# Tuning a nanobody against a Herpetosiphon helix-turn-helix protein

A glutamate near the end of a helix was the landmark of this site on an HTH cro/C1-type domain-containing protein from Herpetosiphon. The starting nanobody met it with both CDR1 and CDR2. All structures and binding effects described here were predicted by computer, and none was measured in a laboratory.

Target sequence: MSKRIFRNNLDEIMWRRKIQVTDLSKLTNISQSRISAIKNNPYINLTSDTIARFCEALGISLADFGDLVEIEENPESKIELAHLTAA

Starting nanobody: QVQLQESGGGLVQPGGSLRLSCAASGFTFSTKSMRWYRQAPGEEREFVAFIGWSGDLINYADSVKGRFTISRDNGKNTLYLQMNSLKPEDTAVYFCVAILNLYSDSWGQGTQVTVSS

Predicted structure:
């Protein structure tokens, strides 16, 4: 059985925008450690407020910020399968 | 055609004030986040200030905090930068920047600010 989960694109967006963790932290008032955690774990839990701050700070749409990806509901391979099938 | 036109630059003595304006056209101004950047001769472009499309998300470079105020008037499609307590190190060309989407920014041509006795 499969389901869809949200995968954020923050790492790619920061690379494309040439924006550093320190810069984004100042723009969003989100800590550098929290931003690093988010960009290094695309499946991390995010609040609606956090998502909105990123979109406004980066000047992007919600559709730019992330995608729904399909994964199998198997705890052992959940994220690995999502990466393999996300294309 | 996206256009950004800065105005309000000039020569001012240290401690003086200037108000920069940026008239925007060719896009829906009220839906775009905006920035001011500046560039001194021989230097890289430096972030100055940011204002989100909501007007609630505002941030400044440390070097200008407390002296500069960014604002926007969505009814007039205009971005502003109020610059107070100007210093010689604020001398630069100031650029209005619209963040259009993930792949694209639009930059104005810039307005010169010179702070000198």
């Amino acid at each position: 059985m499969s389901k869809r989960i949200f995968r954020n694109n923050l790492d790619e967006i920061m690379w494309r925008r040439k924006i550093q963790v320190t810069d984004l932290s100042k723009l969003t008032n989100i800590s550098q450690s929290r931003i690093s955690a988010i960009k290094n774990n695309p499946y991390i839990n995010l609040t609606s407020d956090t998502i909105a701050r990123f979109c406004e700070a980066l000047g992007i749409s919600l559709a730019d910020f992330g995608d729904l990806v399909e994964i199998e509901e198997n705890p052992e391979s959940k994220i690995e399968l999502a990466h393999l099938t996300a294309a | 055609q996206v256009q950004l036109q800065e105005s309000g630059g000039g020569l001012v003595q240290p401690g003086g004030s200037l108000r920069l304006s940026c008239a925007a056209s060719g896009f829906t101004f009220s839906t775009k986040s905006m920035r001011w950047y500046r560039q001194a001769p021989g230097e890289e472009r430096e972030f100055v200030a940011f204002i989100g499309w909501s007007g609630d998300l505002i941030n400044y470079a440390d070097s200008v905090k407390g002296r500069f105020t960014i604002s926007r008037d969505n009814g007039k499609n205009t971005l502003y930068l109020q610059m107070n307590s100007l210093k010689p190190e604020d001398t630069a060309v100031y650029f209005c920047v619209a963040i259009l989407n993930l792949y694209s920014d639009s930059w104005g041509q810039g307005t010169q600010v010179t702070v000198s006795s």

Numbering runs sequentially along each chain and follows no antibody scheme. Each trial altered the best design so far, called the parent.

## CDR2 and the target's Glu56 helix

The first trial changed the binder's tryptophan 53 to aspartate. The tryptophan lay against target Cys55, Glu56 and Gly59, and its backbone hydrogen-bonded to Glu56. The variant scored below the parent and could not be docked reliably. Losing a broad ring while placing a negative charge near a glutamate probably explained this.

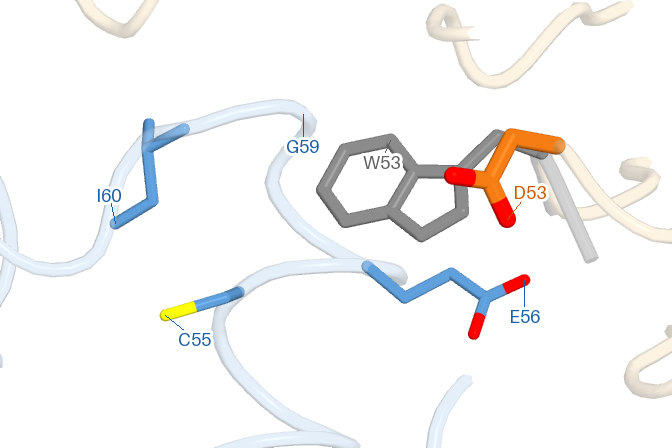
Tryptophan 53 to aspartate, overlaid on the parent's pose near target Cys55, Glu56 and Gly59, with the old side chain gray, the new one orange and target residues blue. Each close-up shows one of several predicted models, with close polar atoms joined by dashes; the text follows the consensus of the predictions, so the two can differ.

Nearby, the binder's leucine 57, which rested on target Glu56 and Ala57, was changed to valine. This was predicted to destabilize the complex. No dependable binding mode emerged, perhaps because the shorter side chain could not reach the helix.

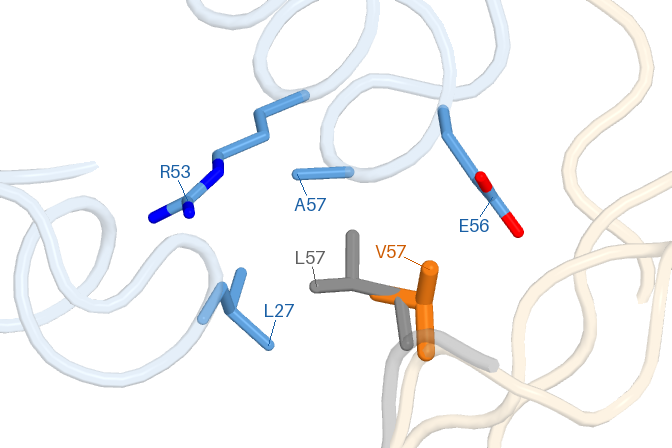
Leucine 57 to valine, overlaid on the parent's pose beside target Leu27, Arg53, Glu56 and Ala57.

Changing the same leucine 57 to methionine scored above the parent and was carried forward. Met57 kept both contacts and added target Leu27 and Arg53. Together with valine, this suggested that the position rewarded a long, flexible, nonpolar side chain.

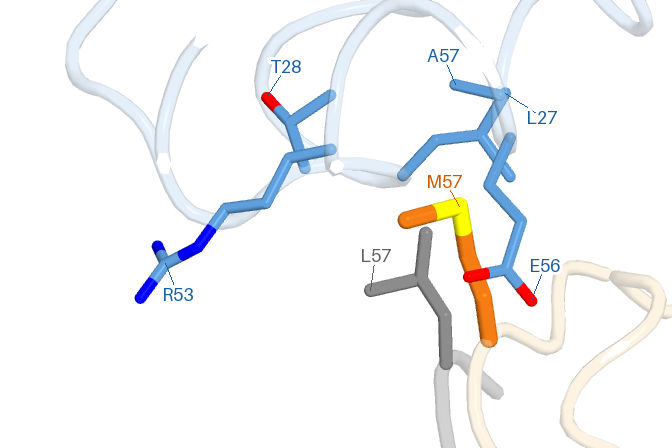
Leucine 57 to methionine, with target Leu27, Arg53, Glu56 and Ala57.

## CDR1 and CDR3 around the target's Gly59 and Arg17

One trial combined serine 33 to valine in CDR1 with serine 104 to glutamate in CDR3. Ser33 hydrogen-bonded to the backbone of target Glu56, while Ser104 only grazed target Arg17. The pair was predicted to stabilize the complex, and both changes were kept. Val33 nestled against target Glu56 and Gly59, whereas Glu104 found no lasting partner. The new packing may have helped, but this trial could not apportion the credit.

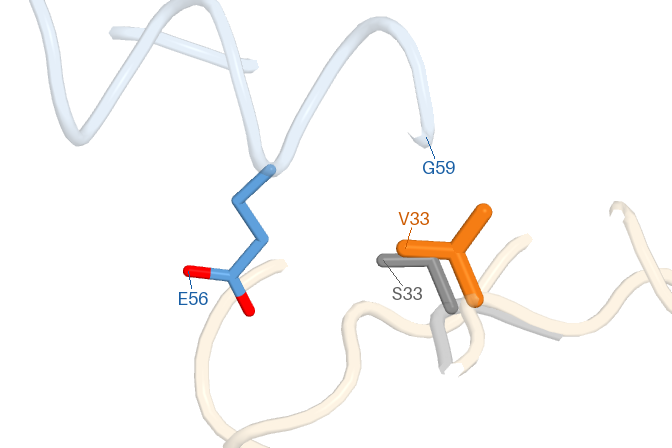
Serine 33 to valine, with target Glu56 and Gly59.

The binder's valine 33, touching those two target residues, was then changed to methionine. The design scored far below the parent, and its placement became uncertain. The longer side chain probably lacked room so close to the target's backbone.

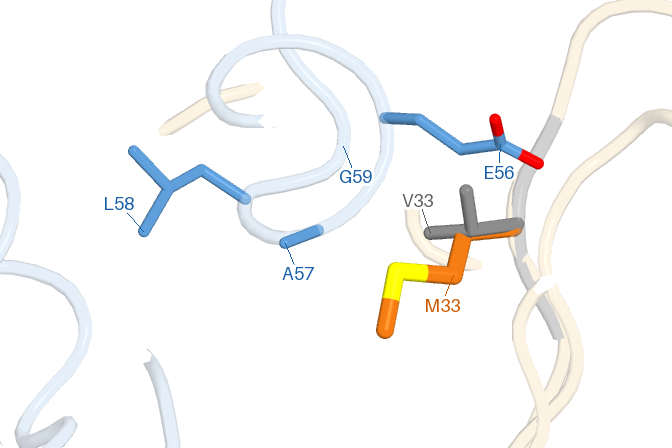
Valine 33 to methionine, overlaid on the parent's pose along target Glu56 to Gly59.

In CDR3, isoleucine 99, whose only contact was target Gly59, was changed to glutamine. This was predicted to stabilize the complex greatly, and the variant became the parent. Gln99 lay against target Arg17 and Gly59, hydrogen-bonding to Arg17 and to the backbones of Leu58 and Gly59. An amide both donates and accepts hydrogen bonds, so it probably satisfied polar groups that isoleucine could not.

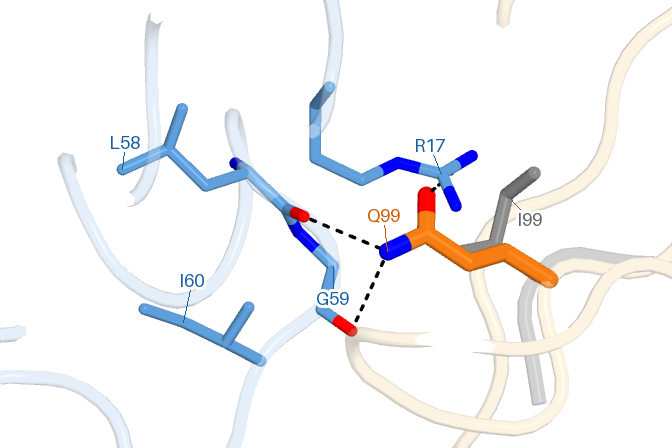
Isoleucine 99 to glutamine, with target Arg17, Leu58, Gly59 and Ile60.

Another trial changed the binder's valine 33, now resting on target Gly59 alone, back to serine. It scored far below the parent. Ser33 regained its hydrogen bond to the target's Glu56 backbone, and binder Asn101 and Leu102 gained backbone hydrogen bonds to target Arg17 and Asp64, respectively. However, binder Trp53 lost target Gly59, and Gln99 lost its hold on target Arg17. Valine thus mattered in this parent, possibly because its compact bulk kept the neighboring contacts seated.

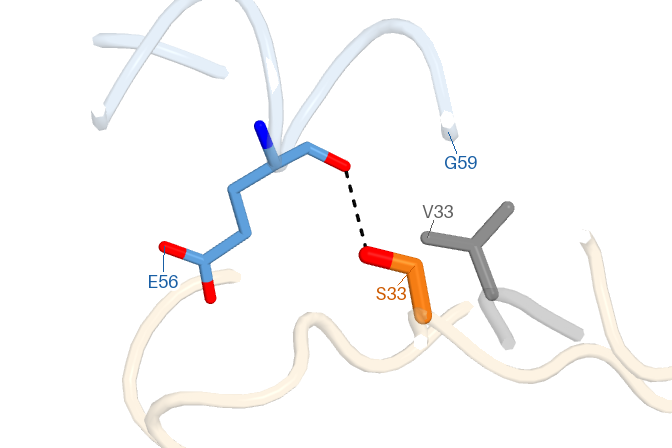
Valine 33 to serine, with target Glu56 and Gly59.

Arginine 35 in CDR1, which held a positive charge close to target Arg17, was changed to asparagine. The change was predicted to destabilize the complex. Asn35 made no persistent target contact. Removing a like charge would ordinarily seem helpful, and the contacts did not explain the result.

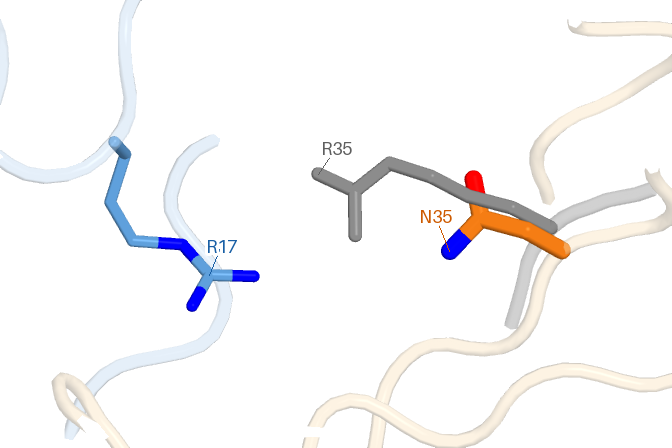
Arginine 35 to asparagine, with target Arg17.

## Other CDR2 and CDR3 positions

Glycine 52 to arginine and serine 54 to lysine were tried together in CDR2. Gly52 brushed target Glu56, and Ser54 hydrogen-bonded to it, including through the backbone. The result fell far below the parent, with no trustworthy docked arrangement. Although positive charges might seem suited to a glutamate, these long side chains may have crowded the turn or disrupted its hydrogen bonds. Neither change could be blamed alone.

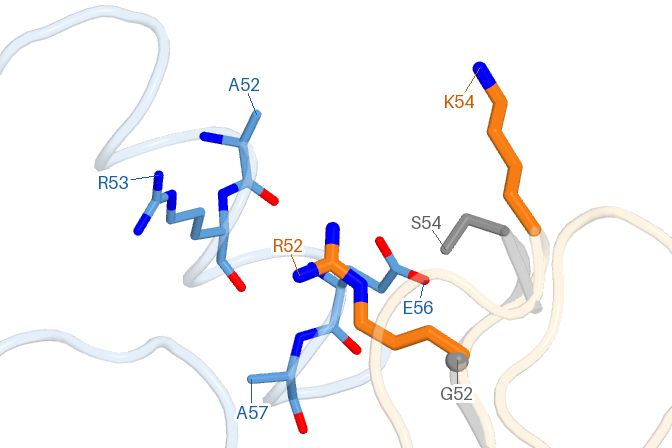
Glycine 52 to arginine and serine 54 to lysine, overlaid on the parent's pose near target Ala52, Arg53, Glu56 and Ala57.

The binder's isoleucine 58, in marginal contact with target Leu27, was changed to asparagine. It scored about level with the parent and was not adopted. Asn58 made the same faint contact, suggesting that polarity mattered little there.

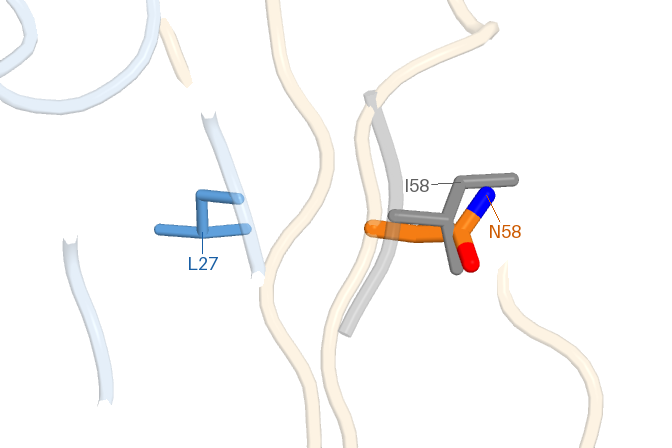
Isoleucine 58 to asparagine, with target Leu27.

In CDR3, asparagine 101 to lysine was paired with tyrosine 103 to phenylalanine. Asn101 skimmed target Arg17 and Gly59, while Tyr103 leaned on target Arg16. This pair scored below the parent. Phe103 still met Arg16 and Lys101 still grazed Arg17, but the binder's Leu102 lost its contact with Arg16. Either an extra positive charge near two arginines or the missing hydroxyl could have shifted the loop.

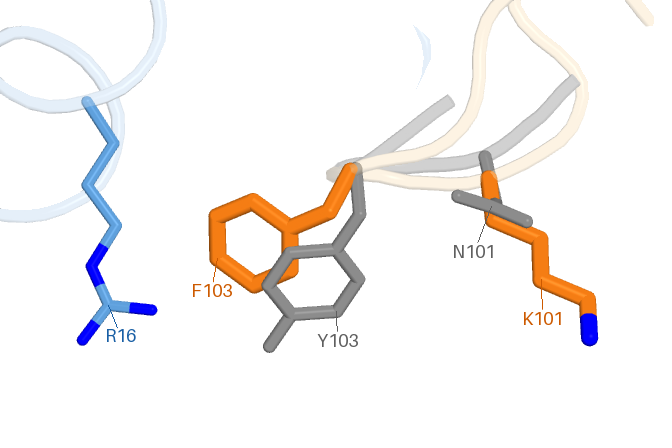
Asparagine 101 to lysine and tyrosine 103 to phenylalanine, with target Arg16.

Back in CDR2, isoleucine 58, at the fringe of target Leu27, was changed to leucine. Predicted stability was essentially unchanged, and the parent stayed. The contact remained slight, again suggesting a peripheral position.

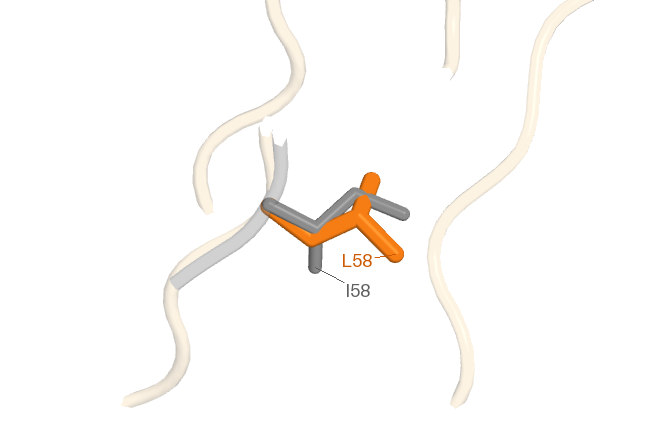
Isoleucine 58 to leucine, with no target residue near enough to draw.

## The target's Leu27 patch and Gly59 loop

Phenylalanine 50 in CDR2, which covered target Leu27 and Ala57, was changed to tryptophan. A large destabilization of the complex was predicted. Trp50 kept both contacts and added target Glu56, so the contacts alone did not explain the loss. The larger ring may have strained the fit.

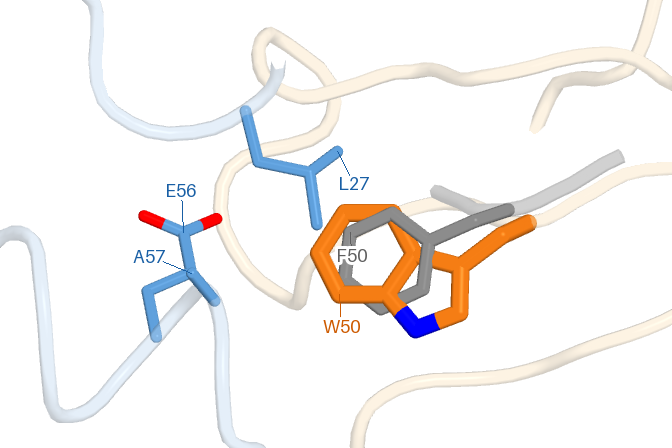
Phenylalanine 50 to tryptophan, with target Leu27, Glu56 and Ala57.

A double change took the binder's valine 33 to aspartate and phenylalanine 50 to alanine, replacing the residues over target Gly59 and over target Leu27 and Ala57. It scored far below the parent and yielded no convincing model of the complex. A charge near target Glu56 and a gap over the nonpolar patch were both plausible causes.

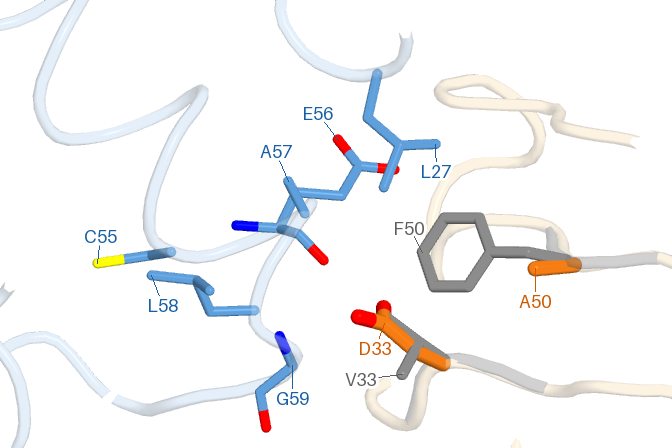
Valine 33 to aspartate and phenylalanine 50 to alanine, overlaid on the parent's pose near target Leu27 and Cys55 to Gly59.

Phenylalanine 50 to glycine was combined with asparagine 59 to methionine, both at CDR2 positions touching target Leu27. Together they were predicted to destabilize the complex. Gly50 lost steady contact, while Met59 spread across target Asp23, Lys26 and Leu27. That wider reach apparently did not make up for the missing ring, although neither change was tested alone.

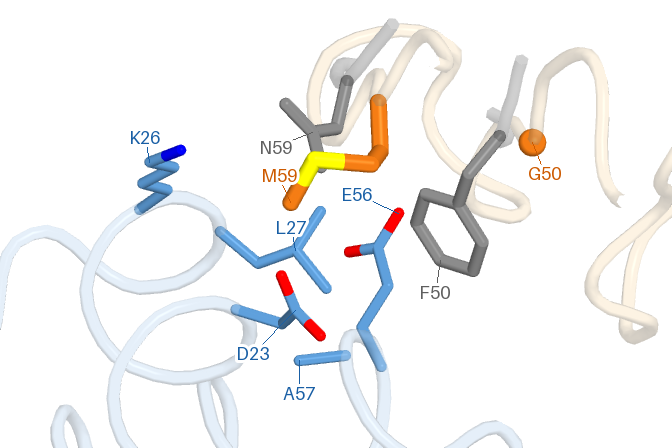
Phenylalanine 50 to glycine and asparagine 59 to methionine, with target Asp23, Lys26, Leu27, Glu56 and Ala57.

The binder's glutamine 99, which linked target Arg17 to the backbones of Leu58 and Gly59, was changed to histidine. This scored far below the parent. His99 kept a hydrogen bond to Arg17, and binder Asn101 gained a backbone one to the same residue, but position 99 lost its packing and its bonds to the target's backbone. The rigid ring probably could not reproduce the amide's geometry.

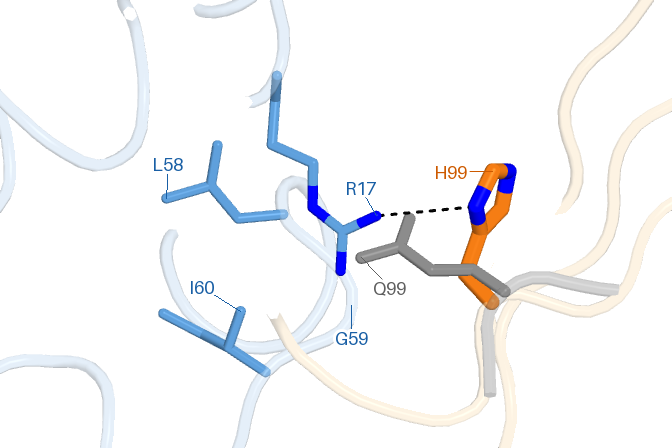
Glutamine 99 to histidine, with target Arg17, Leu58, Gly59 and Ile60.

## The interface as a whole

The best design carried serine 33 to valine, leucine 57 to methionine, isoleucine 99 to glutamine and serine 104 to glutamate. It scored far above the starting nanobody, and its interface was modelled with confidence.

Final nanobody: QVQLQESGGGLVQPGGSLRLSCAASGFTFSTKVMRWYRQAPGEEREFVAFIGWSGDMINYADSVKGRFTISRDNGKNTLYLQMNSLKPEDTAVYFCVAQLNLYEDSWGQGTQVTVSS

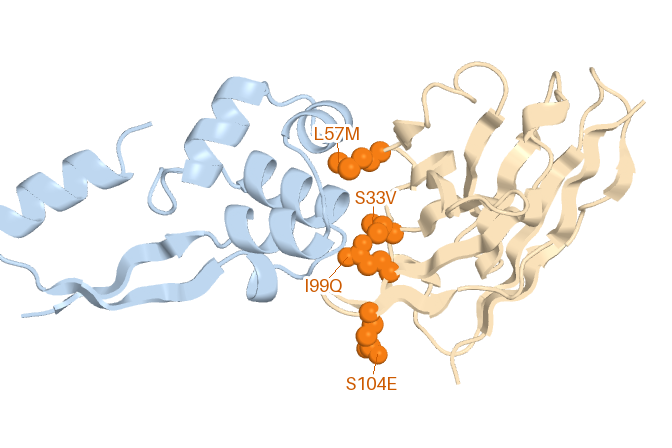
The final complex, with the target pale blue, the binder pale orange and the changed side chains as orange spheres.

The predictions favored close, well-sized packing from the target's Leu27 to its Gly59. On the binder, this meant compact Val33, aromatic Phe50 and Trp53, and long, flexible Met57, with Ser54 hydrogen-bonding to target Glu56. They particularly favored an amide at binder position 99, bridging target Arg17 and the backbone of Leu58 and Gly59.

Binder Leu102 covered target Ile13, Arg16, Arg17, Ile60 and Asp64, Tyr103 met Arg16, and Asp105 formed a salt bridge with Arg17, though none of these three was changed alone. Binder position 58 tolerated both alternatives tried, and Glu104 had no demonstrated role.

The predictions argued against serine or methionine at binder position 33, tryptophan at 50, aspartate at 53, valine at 57, histidine at 99 and asparagine in place of Arg35. Paired changes that removed the Phe50 ring or added positive charges near target Glu56 or Arg17 were also disfavored.